User: The mRNA interferase YafQ from Actinomycetes mixes greasy side chains with charged ones. How does a nanobody cover such a surface without leaving polar groups buried and unpartnered?

Target: MPEREIAYRPAFLRDVKRLKRKHYDMEALKTAIQAVADRRADWLRQHRDHQLTGNLSAYRELHIAADWLLLYTIESDGTLVLARTGSHDQLL

Starting nanobody: QLQLVESGGGLVQAGGSLRLSCTASGSVDYMGWFRQGPGKEREFVAYILLLFGIMYYADSVKGRFTISRDNAKNTLYLQMNSLKSEDTAVYYCAASEGYRRSNLVWGKGTRVTVSS

The predicted pose of the binder on its target:
Amino acid sequence: MPEREIAYRPAFLRDVKRLKRKHYDMEALKTAIQAVADRRADWLRQHRDHQLTGNLSAYRELHIAADWLLLYTIESDGTLVLARTGSHDQLL
Amino acid sequence: QLQLVESGGGLVQAGGSLRLSCTASGSVDYMGWFRQGPGKEREFVAYILLLFGIMYYADSVKGRFTISRDNAKNTLYLQMNSLKSEDTAVYYCAASEGYRRSNLVWGKGTRVTVSS
């Protein structure tokens, strides 16, 4: 099995379609996803990976680039669930 | 309803190659290959997350098997090289859409027999 199984929420898929239409760098998004899946600790620290607070405390957030976030969860079985991606205003 | 049709199985000598195909009847978010050898549990072989083309392989097949996809034909391929007798199994295509990893749709399977 891969290091983490990866799943997508429907909202994540819609976010990606929107970002593709706006010509965002999809390789940067892929790199971020792989970094979480592979537990690349130095990469995650550099990209300010952290747990959110309040009613979003189940989620973690990292910064792919300026004003470009990836929101995700790690389920108890180790599965990486990709929740949302986009700007702060769109997600939070 | 989603249906998966595999093909390409057969008898091959050790060291040989085979290419398996799986065509999906509808939209999927990930597809993969599993196998079940004689007297063994079904085990993961490889899969692809279709949105980004992210690919994963079981350690036992890394470097020998390659997964690929033809999006226009909605078809997943498994190129198997340097085959070993331990690769003898029924190979199953599996797929799902969205957030449904536990609800995989399975093909009927295609038999691969590797003779020494």

Expert: Mutations let us probe that. All structures and binding effects here are computed, not measured. Numbering runs sequentially along each chain, without an antibody scheme.

User: Tell me plainly whether Y47→V + F52→S, in the binder's CDR2 region, helps or harms binding.

Expert: The starting design has no reliable pose, so neither ring has assignable contacts. The pair harms predicted binding. The variant cannot be placed either, leaving the cause unclear, and the start remains the current lead.

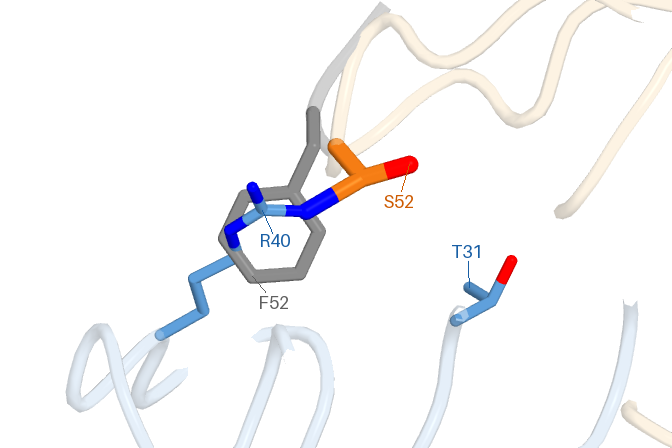
F52→S near target T31 and R40, with the old binder laid onto the new pose (old side chain gray, new orange, target blue). Each close-up shows one of several predicted models, with close polar atoms joined by dashes; some don't hold up in repeat predictions, and the text doesn't count them.

User: Is F52→Y + R101→K an improvement over the current lead?

Expert: Neither F52 nor R101, in CDR3, has a known partner. No, it's a predicted step backward. Both mutations are conservative, and no trustworthy pose emerges to explain the loss.

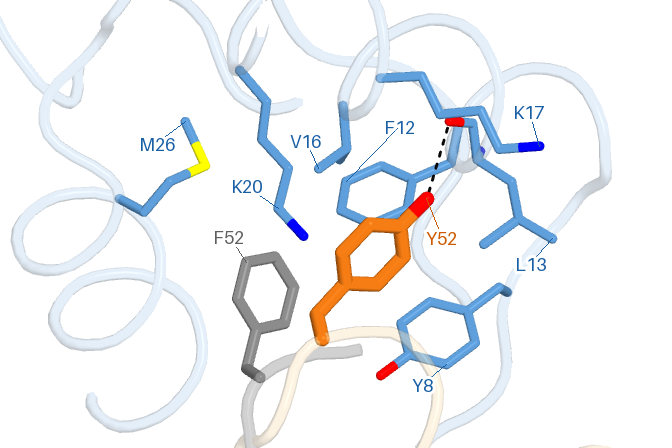
F52→Y with target Y8, F12, V16 and M26.

User: I'm thinking about F52→L + Y99→H. Worth it?

Expert: These replace rings in CDR2 and CDR3 whose contacts are unknown. Probably, yes: a gain is predicted, and this becomes the current lead. A pose now emerges, with L52 against target M26 and L29. H99 rests on target Y8 and hydrogen-bonds to its backbone through both side chain and backbone. Hydrophobic packing plus strand pairing may anchor the binder, though neither mutation can take sole credit.

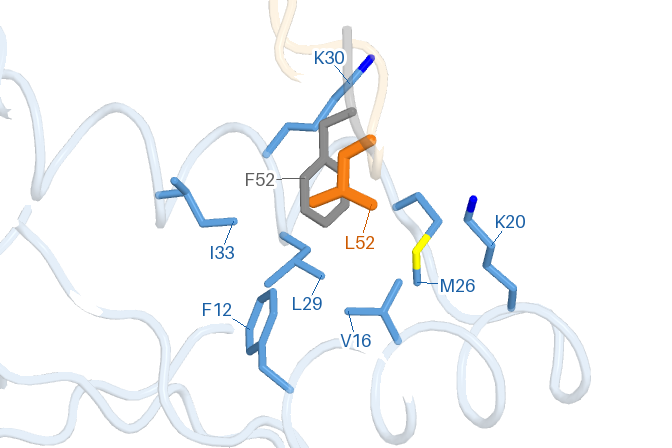
F52→L with target M26, L29, K30 and I33.

User: Would R101→Y strengthen the binder's grip?

Expert: R101 lies against target E5. No, predicted binding stays roughly where it is, so arginine remains. Tyrosine touches target P2 and E5, with a backbone hydrogen bond to E5, suggesting that positive charge is dispensable here.

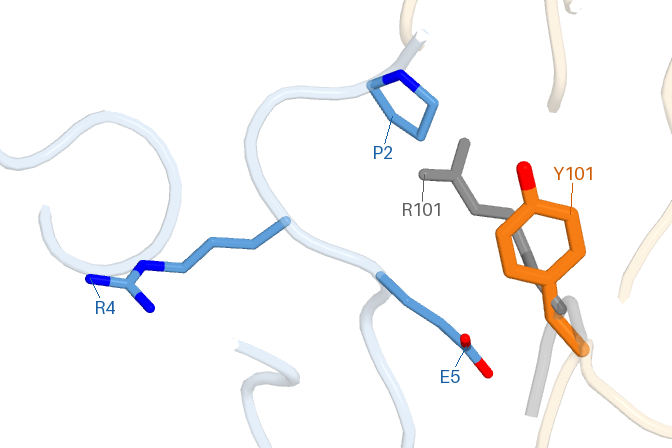
R101→Y with target P2, R4 and E5.

User: Does Y30→V, in CDR1, compromise recognition?

Expert: Y30 touches target I6 and hydrogen-bonds to the backbone of I6 and A7. No, modelled recognition is unaffected, and the current lead stands. Valine makes no lasting contact, but binder F44 and Y56 gain packing at the target's N-terminus, which may compensate.

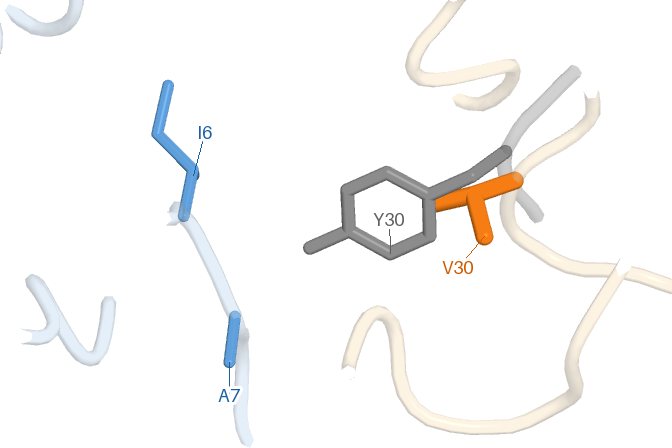
Y30→V with target I6 and A7.

User: Does Y30→N help or harm?

Expert: It replaces the same tyrosine, bonded to target I6 and A7. It harms predicted binding and is dropped. The pose becomes uncertain. Asparagine may be too short to reach that backbone, but valine is short too, so length alone cannot explain it.

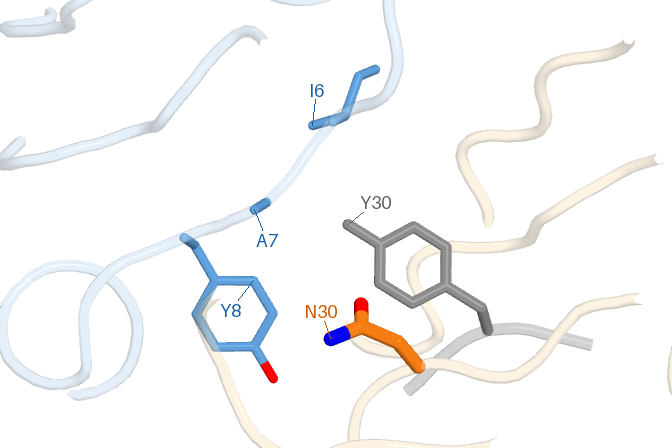
Y30→N with target I6, A7 and Y8.

User: Is L51→V + I54→D, both in CDR2, an improvement?

Expert: L51 nestles against target F12, L13 and V16, with a backbone hydrogen bond to K20, while I54 touches target K30 and I33. No, it's a large predicted step backward, with no dependable pose. Shortening one hydrophobic side chain and charging the other probably spoils packing on the target's helices.

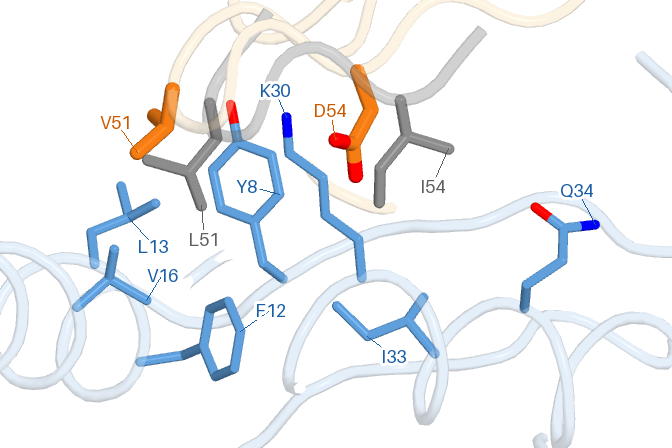
L51→V + I54→D with target F12, L13, V16, K30 and I33.

User: Is L52→I + R100→F worth making?

Expert: L52 touches target M26 and L29, and R100 forms a salt bridge with target E75. Not for binding: no change is expected, and neither is kept. The pose shifts, putting I52 on target I33 and F100 on target E5 and I6. A new salt bridge from binder R101 to target D77 may offset the lost one.

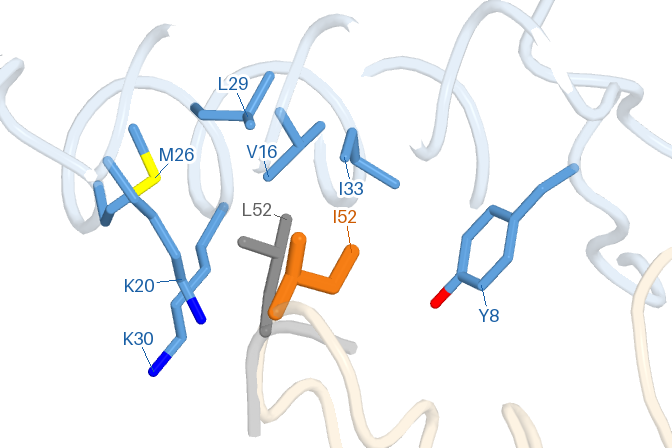
L52→I with target M26, L29 and I33.

User: Would L52→S + R101→H tighten the grip?

Expert: L52 meets target M26 and L29, and R101 meets target E5. No, the predicted grip weakens greatly, and the binder has no settled placement. Small, polar serine plausibly suits that greasy patch poorly, although histidine may share the blame.

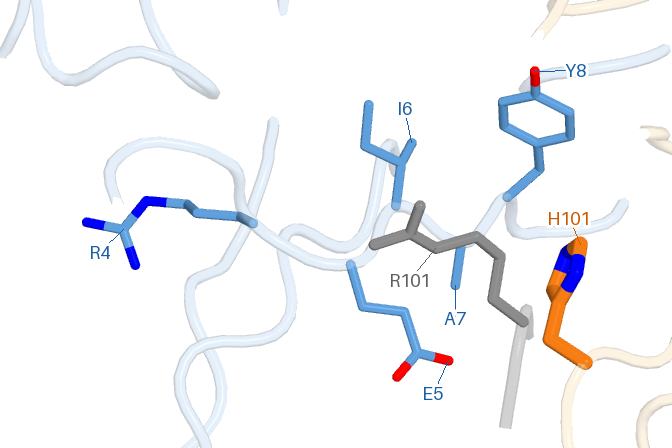
R101→H near target R4, E5 and I6, with the variant laid onto the earlier design's pose.

User: Does R101→W compromise recognition?

Expert: The arginine rests on target E5. No, predicted recognition improves greatly, making this the current lead. Tryptophan only grazes target M1, E5 and I6, so its own contacts don't explain the gain. The effect may be indirect: binder F44 and Y47 now reach target M1, and Y47 also meets P2, while binder L49 and Y56 release target I6 and E3, respectively.

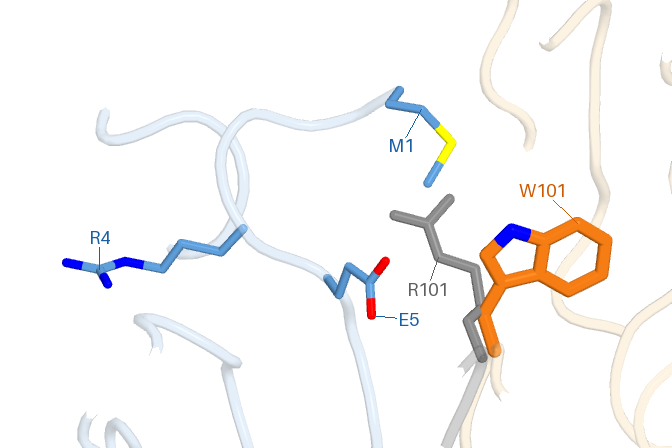
R101→W with target M1, R4 and E5.

User: Plainly, does G53→S in CDR2 help or harm?

Expert: G53 hydrogen-bonds through its backbone to target K30. Neither, really: predicted binding holds level, so glycine stays. Serine preserves that bond, which needs no particular side chain, and binder L52 picks up contact with target M26 without evident benefit.

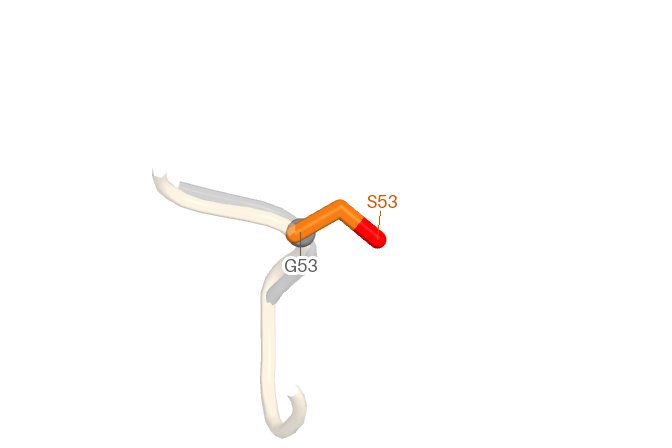
G53→S, with no target residue close enough to draw.

User: Does I54→N + R100→K improve on the current lead?

Expert: I54 lies across target K30, I33 and Q34, while R100 touches target A7 and pairs with E75. No, it's a large step backward in the predictions. N54 still touches target I33 and hydrogen-bonds to Q34 and the K30 backbone, while K100 pairs with target E5 instead. Binder L51 and G53 lose their backbone hydrogen bonds. The new polar contacts apparently cannot repay what is lost.

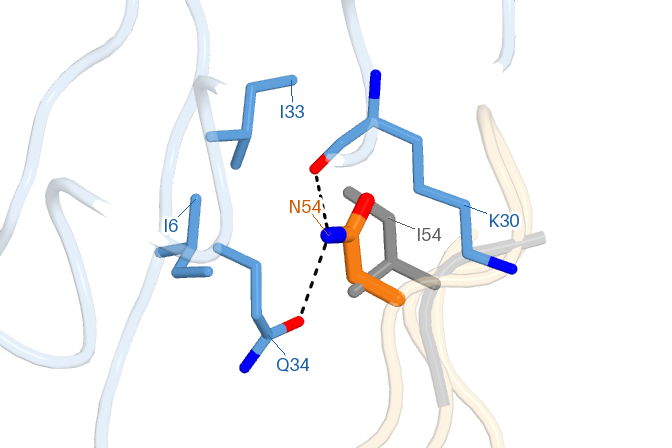
I54→N with target K30, I33 and Q34.

User: What about H99→V + R100→L? Worth it?

Expert: H99 holds target Y8 through packing and hydrogen bonds, and R100 engages target A7 and E75. Probably not: binding is predicted to fall sharply. V99 touches target A7 and Y8 without those hydrogen bonds, and L100 finds no steady partner. This stretch of CDR3 seems to benefit from polar pairing, though the round cannot separate the mutations.

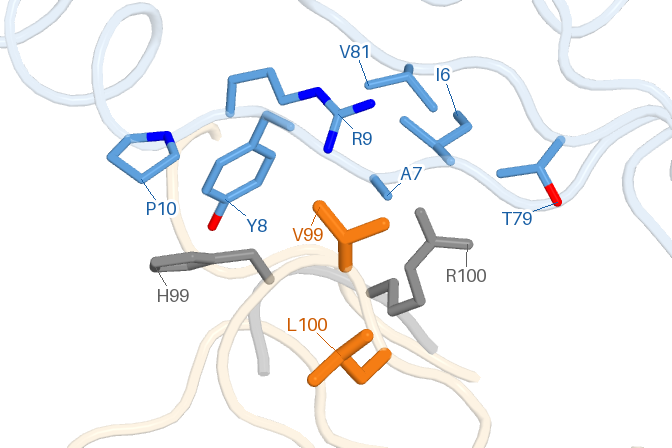
H99→V + R100→L with target A7, Y8, R9 and P10.

User: Would Y47→I strengthen binding?

Expert: Y47 covers target M1 and P2. No, it greatly weakens the modelled grip, so tyrosine stays. Isoleucine makes no stable contact, and binder D29, L49 and H99 each lose an interaction with target Y8. The ring's reach and breadth probably help seat the target's N-terminus.

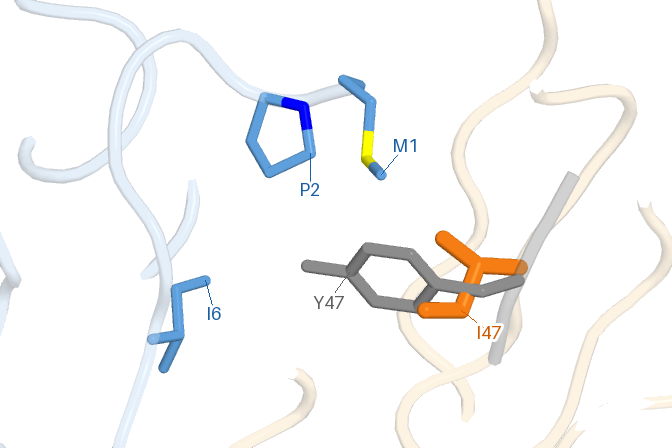
Y47→I with target M1, P2 and I6.

User: Does E97→T, in CDR3, compromise recognition?

Expert: E97 has no persistent target contact. No, predicted recognition improves, and this becomes the current lead. Threonine has none either, and binder H99 loses a hydrogen bond to target Y8, so contacts don't explain the gain. Removing a charge or altering the loop's shape might contribute.

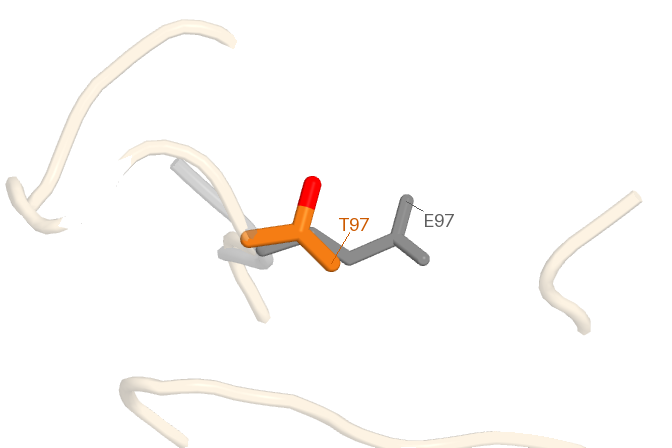
E97→T, with no target residue close enough to draw.

User: On this current lead, does Y30→V help or harm?

Expert: Y30 now hydrogen-bonds to the backbone of target I6. It harms predicted binding greatly. Valine again lacks a steady contact, and binder Y56 loses its hold on target M1 and D38, although binder W101 gains contact with target E5. The same mutation is neutral before R101→W and E97→T, which suggests that this interface is less able to compensate.

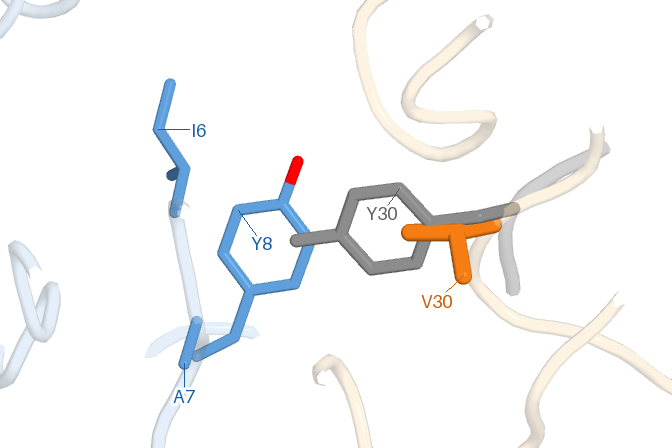
Y30→V with target I6, A7 and Y8.

User: Which design comes out best overall?

Expert: The one carrying F52→L + E97→T + Y99→H + R101→W. It has a confidently modelled interface and is predicted to bind far better than the start.

Final nanobody: QLQLVESGGGLVQAGGSLRLSCTASGSVDYMGWFRQGPGKEREFVAYILLLLGIMYYADSVKGRFTISRDNAKNTLYLQMNSLKSEDTAVYYCAASTGHRWSNLVWGKGTRVTVSS

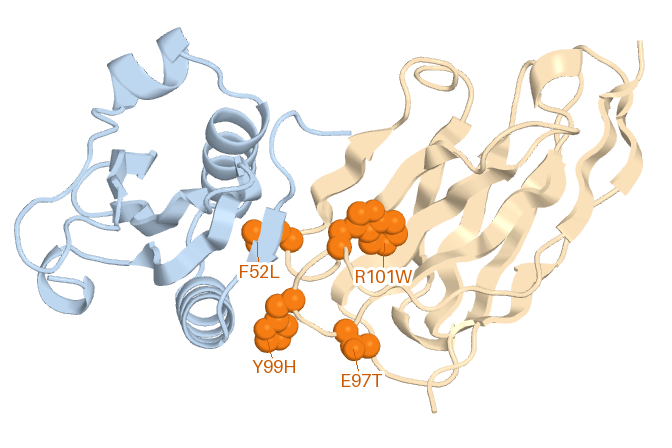
The final complex, with the target pale blue, the binder pale orange and side chains that differ from the start as orange spheres.

User: So what does this target want from a binder?

Expert: The predictions favor hydrophobic CDR2 side chains on its helices: L51 against target F12, L13 and V16, L52 against target L29, and I54 against target K30, I33 and Q34. Along its strands they favor polar partners, with binder Y30 and H99 bonding to the backbone of target I6 and Y8, and binder R100 pairing with target E75. Binder D29 and L49 also flank target Y8.

At the target's N-terminus they favor the binder's aromatic F44, Y47 and Y56, the last also bonding to target D38. They prefer tryptophan at binder position 101 and threonine at 97, despite little direct contact.

They disfavor trading binder Y30 or Y47 for smaller side chains. Judging from paired mutations only, they also disfavor serine at 52, polar residues at 54, a shorter side chain at 51, and aliphatic residues at both 99 and 100. A mutation predicted to be harmless on one design needs rechecking on the next.